Swapping side chains on a minibinder for a phage tail assembly chaperone

The target was a phage tail assembly chaperone protein (E, or 41 or 14) from Gammaproteobacteria, possibly a single domain of it. None of these binders was made or assayed: all structures and outcomes were computed.

Target sequence: MSDASGKAVVTVGKGDSAWDVVVSELTVAQMRQVMLNNPWPGEEASEEDLVHYQLDNFLFEDCRLCDLSVIAGLDKAKLSTLTGSDLRKILAKAKELNPDFFGALGRIQGARKSF

Starting design: QMYYLMFLSRRQRREAKRFLRRFLPFLDRQLRRFLRDNPGDEAARRRFRRRHRRMKRMVREMIRFLEELD

Predicted starting complex, target first:
């Protein structure tokens, strides 16, 4: 169910535990929120804090978990209950609804000369 | 991964670079710990090495991107 409304439903979970995630097109305000949300660990960060940073920012090459949180309307605790396959479904739909957000940044990365 | 870096202030870019440079040796420690703890599982060791290399490449790209914005 993906149309011009800027929202789509992704079913996650299995069997009787299945439930629906509403994935949205980001508004400009939400894009600013995502871009300005930059929770760098402090100098006194523990190794556990660095692992959390690693998972939040490097689980997927093109998206942070905090970005999916905004797009899917789920807090990070709820996202953490999902499998990698469920998260990949959500990300795929997020990319369909937000092609300019994901596409433009991908083109910038691919066009850089020093790489 | 680099889309949010474009919107950092100059101060925030310095802080980000400082953190990312600290993050690189953390990744190396993580690899060494994994290899020490998994001496006989060559498939897992190869996968972890590949992930480690990819992640360091991404972090280095983030640092270079921040340096170009300065």
């Amino acid at each position: 169910m993906s149309d011009a409304s800027g929202k789509a439903v992704v079913t996650v979970g299995k069997g009787d535990s299945a439930w629906d995630v509403v994935v949205s097109e980001l508004t400009v305000a939400q894009m600013r929120q995502v871009m300005l949300n930059n929770p760098w660990p402090g100098e006194e960060a523990s190794e556990e804090d660095l692992v959390h940073y690693q998972l939040d920012n490097f689980l997927f090459e093109d998206c942070r978990l905090c970005d999916l949180s905004v797009i899917a309307g789920l807090d990070k605790a709820k996202l953490s209950t999902l499998t990698g396959s469920d998260l990949r479904k959500i990300l795929a739909k997020a990319k369909e609804l937000n092609p300019d957000f994901f596409g433009a940044l991908g083109r910038i990365q691919g066009a850089r000369k020093s790489f | 991964q680099m889309y949010y870096l474009m919107f950092l202030s100059r101060r925030q870019r310095r802080e980000a670079k400082r953190f990312l440079r600290r993050f690189l040796p953390f990744l190396d420690r993580q690899l060494r710990r994994f290899l020490r703890d998994n001496p006989g599982d060559e498939a897992a060791r190869r996968r972890f090495r590949r992930r480690h290399r990819r992640m360091k490449r991404m972090v280095r790209e983030m640092i270079r991107f921040l340096e170009e914005l300065d």

The 70-residue binder met the target with three helices. Helix 1 and its flanking loops lay against target M35, N38, W40, R64 and L105. Helix 2 set F19, F23 and F26 along a largely hydrophobic surface running from target W40 to F58, while its R29 and R33 paired with target E47. Helix 3 gathered M55, M58, V59 and M62 around target F58. Each new design was built from the best so far, the incumbent, and compared with it.

1. Against the incumbent, E68→D likely tied on predicted binding. Near the end of helix 3, the glutamate had formed a salt bridge with target R112, whereas aspartate, one carbon shorter, held no lasting contact. The bridge apparently added little, and the starting design stayed.

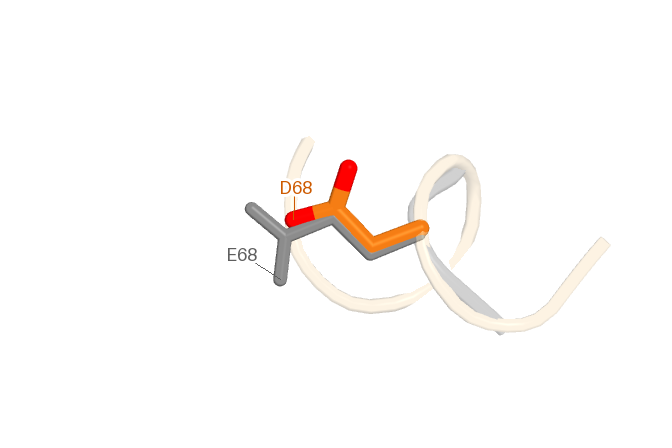
E68→D, with the old binder laid onto the new pose and the old side chain gray, the new orange; target residues, blue in close-ups, are too distant to appear here. Throughout, dashed lines are the polar contacts of just the one model drawn; the text goes by what most predictions agree on, which may be fewer bonds.

2. The V59→A variant seemed, as modelled, to bind about as strongly as the incumbent. Alanine in helix 3 still reached target F58, suggesting that valine's extra bulk was dispensable. Binder R54 gained contacts with target F58 and E61, while binder Q1 left that glutamate. The swap was not kept.

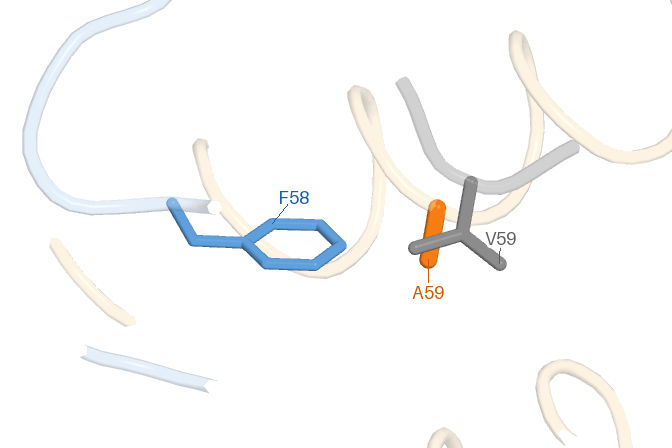
V59→A beside target F58.

3. Q1→P and R64→Q on the binder sent predicted binding up. The terminal glutamine had hydrogen-bonded to the backbone of target N57 and F60 and touched target E61; proline instead rested its rigid ring against target C63 and R64. Binder position 64, in helix 3, made no stable contact either way. That made proline the likelier contributor, though neither swap was tried alone. Both were carried forward.

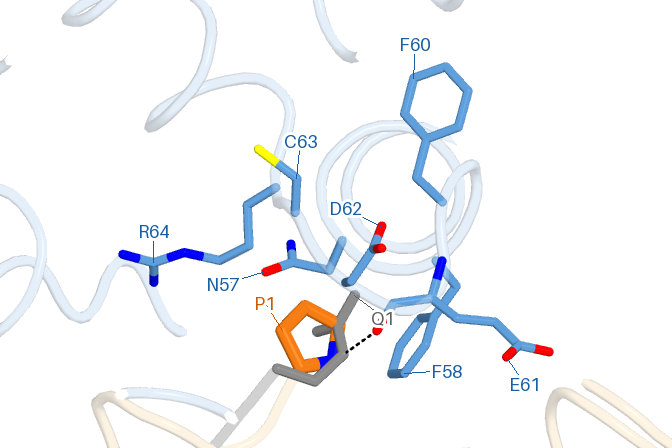
Q1→P among target N57, F60, E61, C63 and R64.

4. With P1→M, the design underperformed the incumbent in predicted binding. Proline's packing against target C63 and R64 gave way to glancing contact with target E61 and L105. A compact ring probably settled at this chain end more readily than a long, flexible side chain. Proline stayed.

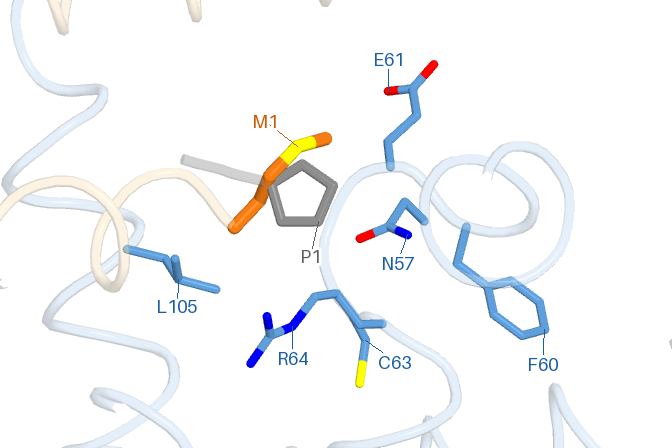
P1→M with target E61, C63, R64 and L105.

5. Predicted affinity for P1→Q, Y4→G and F7→N was severely compromised. In and around helix 1, P1 had touched target C63 and R64, Y4 target W40 and R64, and F7 target M35. The variant could not be placed reliably, so its contacts were unknown. Removing two aromatic rings and putting flexible glycine in a helix may together have undone this patch. All three swaps were dropped.

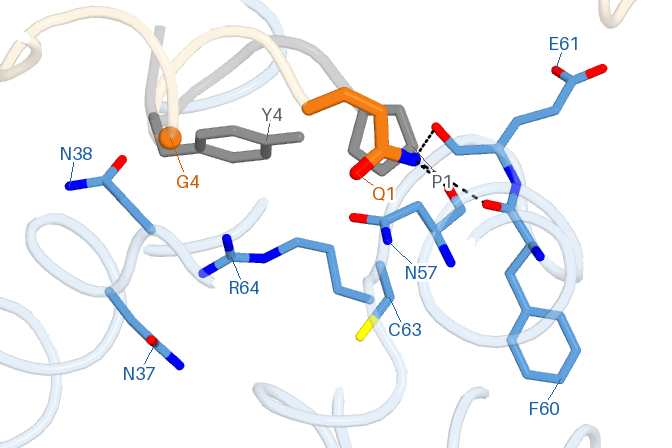
P1→Q and Y4→G near target N38, C63 and R64.

6. The modelled interaction suffered greatly with F19→D, R22→V and L69→V, and no dependable pose emerged. In helix 2, F19 had nestled among target W40, P41, L50 and Y53, and R22 had hydrogen-bonded to the backbone of target G42 and E43. L69 in helix 3 had only grazed target F115. Burying a charged aspartate among nonpolar groups was a plausible cost, but could not be separated from the other swaps. The incumbent stood.

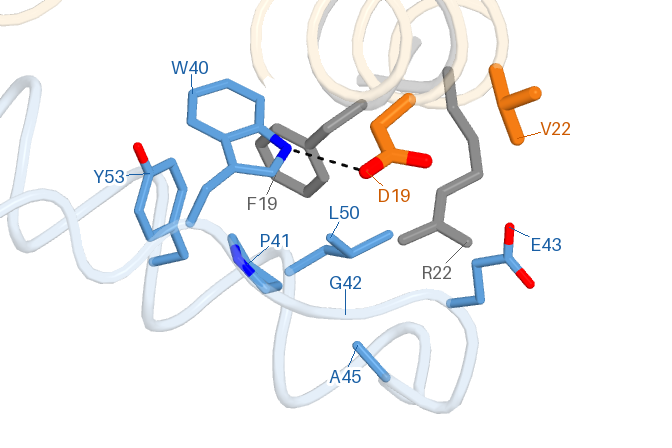
F19→D and R22→V with target W40, P41, G42, E43, L50 and Y53.

7. Against the incumbent, A16→M likely won on predicted binding. Both side chains reached from helix 2 to target W40, but the longer, nonpolar methionine could presumably cover more of its ring. Nearby contacts shifted too: binder Q12 joined that tryptophan as binder Y4, L5 and L20 left it, and binder Y3 and Y4 picked up target M35 and N38, respectively. The methionine was kept.

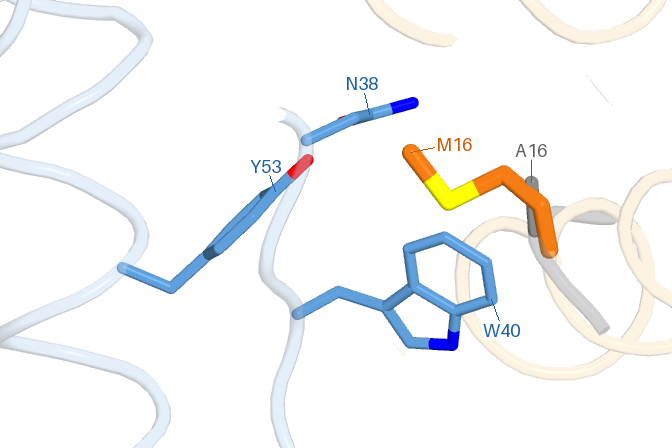
A16→M beside target N38, W40 and Y53.

8. The variant with M16→Q, K17→R and F23→L, all in helix 2, seemed to bind less strongly in the prediction. Glutamine left target W40 to pack against and hydrogen-bond with target Y53. Leucine kept phenylalanine's contacts with target L50, Y53 and F58 but missed Q54, and binder position 17 engaged nothing steadily in either form. Thinner nonpolar coverage may have explained the decline, though no single swap could be blamed. None was kept.

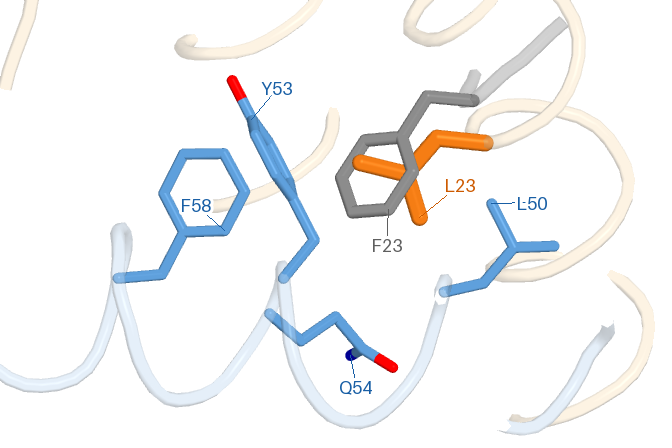
F23→L among target L50, Y53, Q54 and F58.

9. L8→F and F26→S on the binder sent predicted binding sharply down, leaving no trustworthy pose. L8, in the loop after helix 1, had lain against target N38 and W40, and F26 in helix 2 against target E47, L50 and V51. Crowding at the first site, lost packing at the second, or both could have been responsible. The pair was discarded.

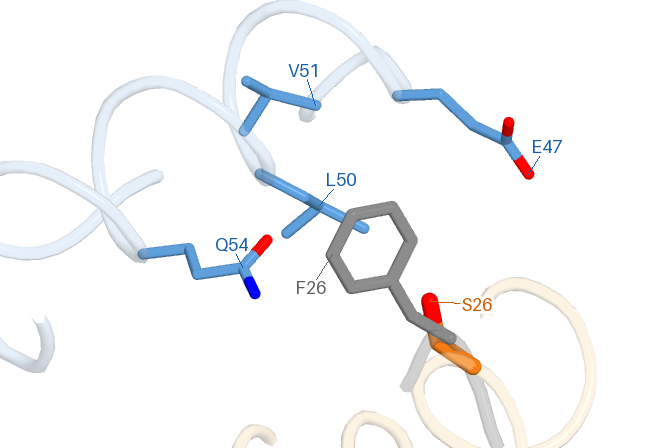
F26→S, with the variant laid onto the earlier design's pose, near target E47, L50, V51 and Q54.

10. With Y3→K, the design matched the incumbent in computed binding. The helix 1 tyrosine had touched target M35 and L105 and hydrogen-bonded to target R64 and D67. Lysine lost those bonds but extended the packing to target F101 and I108, presumably through its hydrocarbon stem. Binder Y4 gained a hydrogen bond to target D67, which may have helped compensate. Tyrosine stayed.

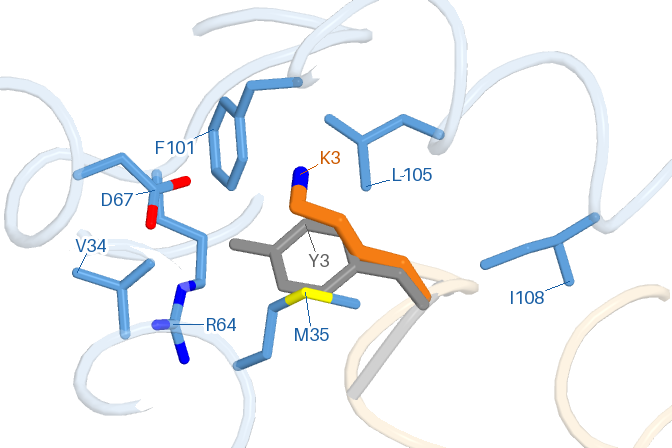
Y3→K among target M35, R64, D67, F101, L105 and I108.

11. Expected affinity for P1→L, Y4→F and Q30→L was badly compromised. The terminal leucine only skimmed the target where proline had packed against its R64. Phenylalanine retained tyrosine's contacts with target N38 and R64, while the helix 2 leucine could not replace glutamine's hydrogen bond to target Q54. Binder Y3 also lost its bond to target R64. These losses may have added up, and the set was rejected.

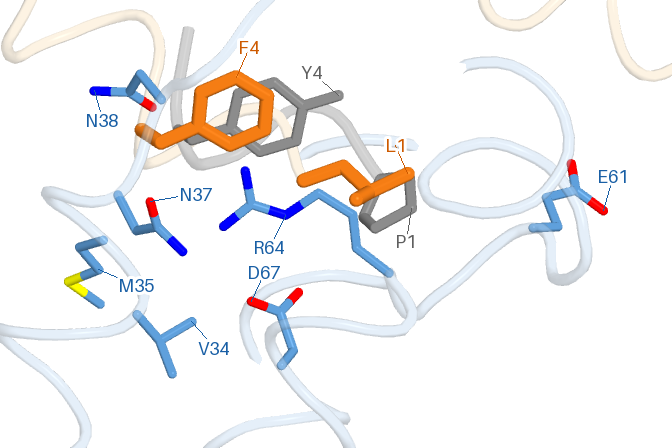
Y4→F and P1→L with target M35, N38, E61 and R64.

12. The modelled interaction benefited from M55→H. Methionine in helix 3 had packed against target Q54 and F58. Histidine preserved both contacts and added hydrogen bonds to target Q54 and the backbone of target F58. Its ring probably suited a spot where polar groups bordered an aromatic surface. Although binder R22 lost its packing with target E43, this design became the incumbent.

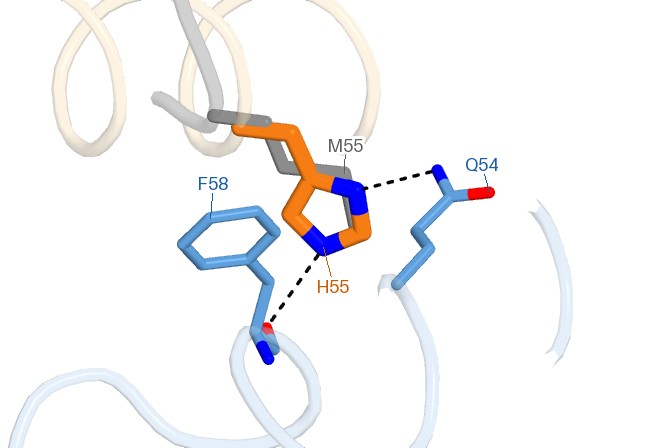
M55→H beside target Q54 and F58.

13. Against the incumbent, F26→N likely lost on predicted binding. The helix 2 ring had spanned target E47, L50 and V51, whereas asparagine reached only L50. A small polar side chain apparently covered too little of this surface, in keeping with the earlier design containing serine there. Phenylalanine stayed.

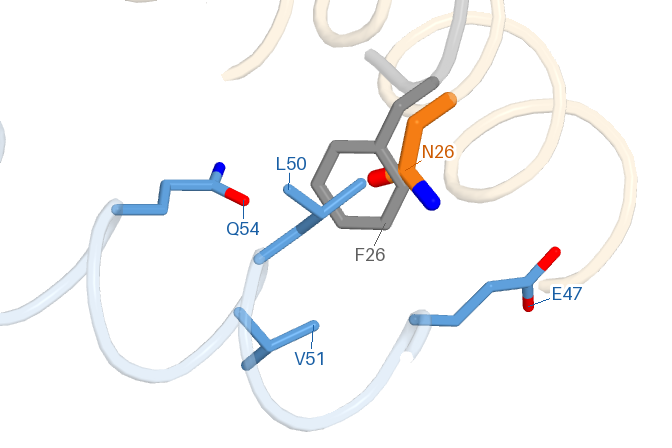
F26→N facing target E47, L50, V51 and Q54.

14. The variant with F7→L, E15→L and F23→V seemed, by computation, to bind far less strongly, and its placement was uncertain. Loop residue F7 had covered target M35 and L36. In helix 2, E15 had just brushed target W40, while F23 had sat among target L50, Y53, Q54 and F58. Shrinking two aromatic side chains plausibly left gaps, though each swap's share was unresolved. The incumbent remained.

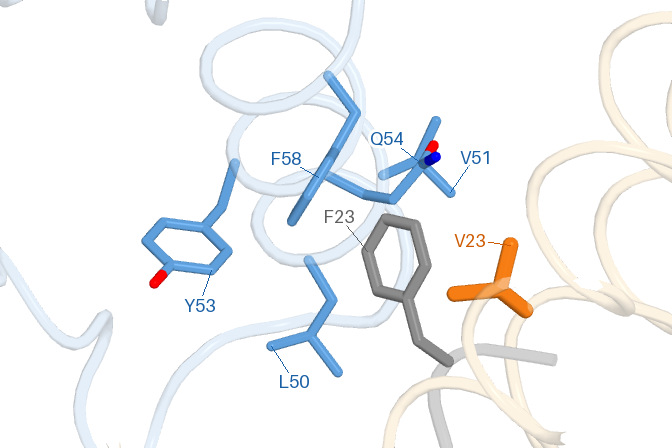
F23→V with target L50, Y53, Q54 and F58.

15. E61→D on the binder left predicted binding flat. Neither acid at this helix 3 position made a persistent contact with the target, so shortening it while retaining the charge probably changed little. The swap was not adopted.

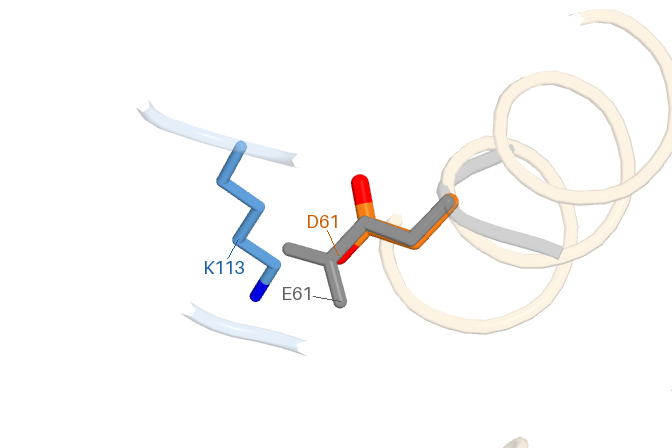
Binder E61→D near target K113.

16. With Y4→A, V59→A and E68→D, the design outperformed the incumbent in predicted binding. In helix 1, A4 gave up tyrosine's contact with target R64 but stayed against target N38, adding a backbone hydrogen bond to it. In helix 3, A59 still met target F58, and D68 formed a salt bridge with target R112, which glutamate had only brushed in the incumbent. Among other shifts, binder Y3 left target M35 and bonded to the backbone of target R64, and binder F65 reached target I108. Both helix 3 swaps had tied alone, hinting at a role for Y4→A, but those ties came on the starting design and did not isolate it. All three were carried forward.

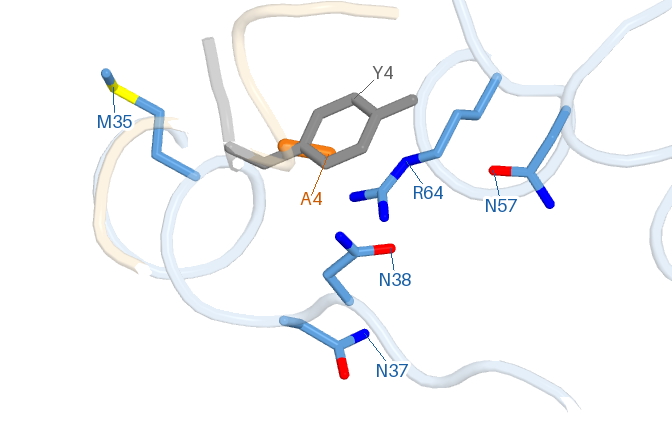
Y4→A with target M35, N37, N38 and R64.

17. Predicted affinity for F26→Y was essentially unaltered. Tyrosine kept this helix 2 position against target L50 and traded contacts with target E47 and V51 for a hydrogen bond to target Q54. Elsewhere, binder R22 and D68 lost their bonds to target G42 and R112. Retaining an aromatic ring seemed sufficient, with no net gain from the hydroxyl, and phenylalanine stayed.

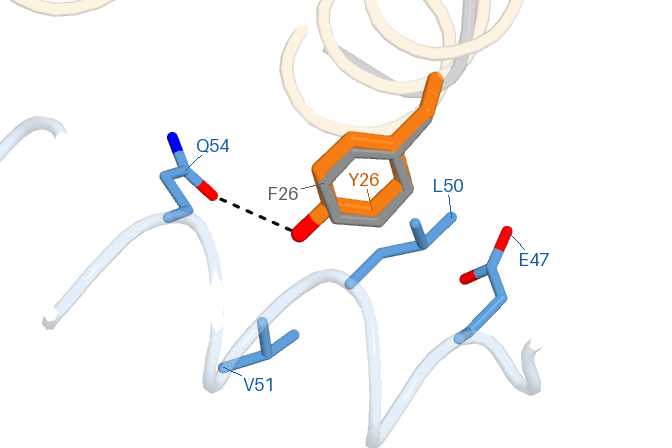
F26→Y facing target E47, L50, V51 and Q54.

18. The modelled interaction suffered with L27→S. The helix 2 leucine had scarcely reached target Q54, and serine made no steady contact, so direct contacts explained little. However, binder F23, F26 and A59 lost target Y53, V51 and F58, respectively, even as binder R22 gained bonds to the target backbone. Leucine may have braced the side chains that did the packing, and it was retained.

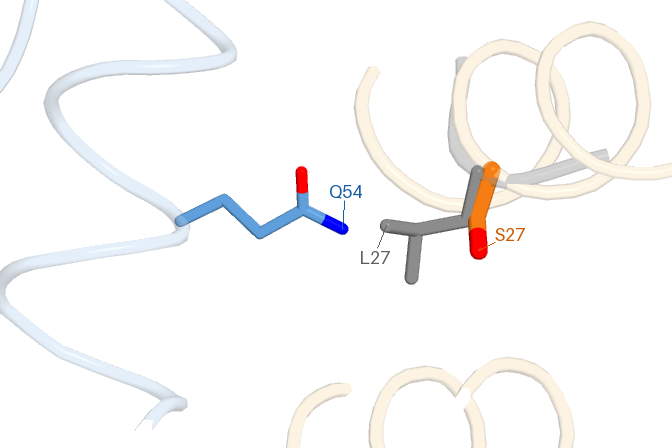
L27→S near target Q54.

The best design overall was design 16, predicted to bind far better than the start. It carried Q1→P, Y4→A, A16→M, M55→H, V59→A, R64→Q and E68→D, and its interface was modelled with confidence.

Final design: PMYALMFLSRRQRREMKRFLRRFLPFLDRQLRRFLRDNPGDEAARRRFRRRHRRHKRMAREMIQFLEDLD

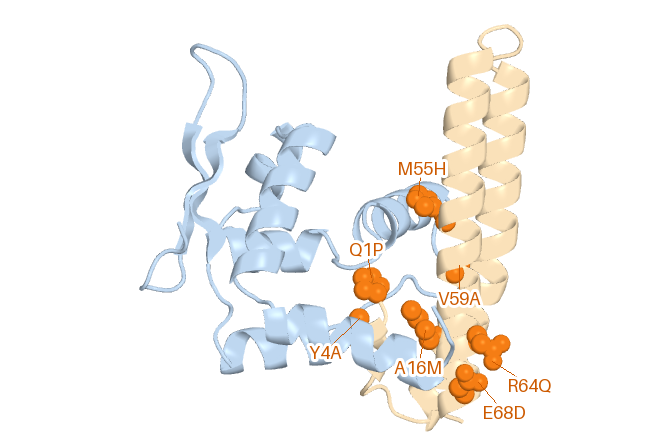
The whole final complex, with the target pale blue, the binder pale orange and side chains that differ from the start as orange spheres.

For this target, the predictions favored broad nonpolar coverage from binder helix 2: methionine at 16 against target W40, phenylalanines at 19 and 23 around target Y53, and an aromatic ring at 26 over target L50, with leucine at 27 as likely support. The evidence for 19 and 23 came only from combined swaps. Alongside that packing, the best design kept binder Q30 bonded to target Q54 and binder R29 and R33 paired with target E47.

Around target Q54 and F58, the predictions favored a histidine at binder 55 that could both pack and hydrogen-bond, while alanine sufficed at 59. At the binder's N-terminal end they favored proline at 1, accepted tyrosine or lysine at 3 and alanine at 4, and retained F7 and L8 against target M35 and W40. Shortening the acid at binder 61 or 68 alone made little difference. The swaps to avoid were small polar residues at binder 26 or 27, a long flexible side chain at 1, and combinations that stripped the aromatic rings from 7, 19 or 23.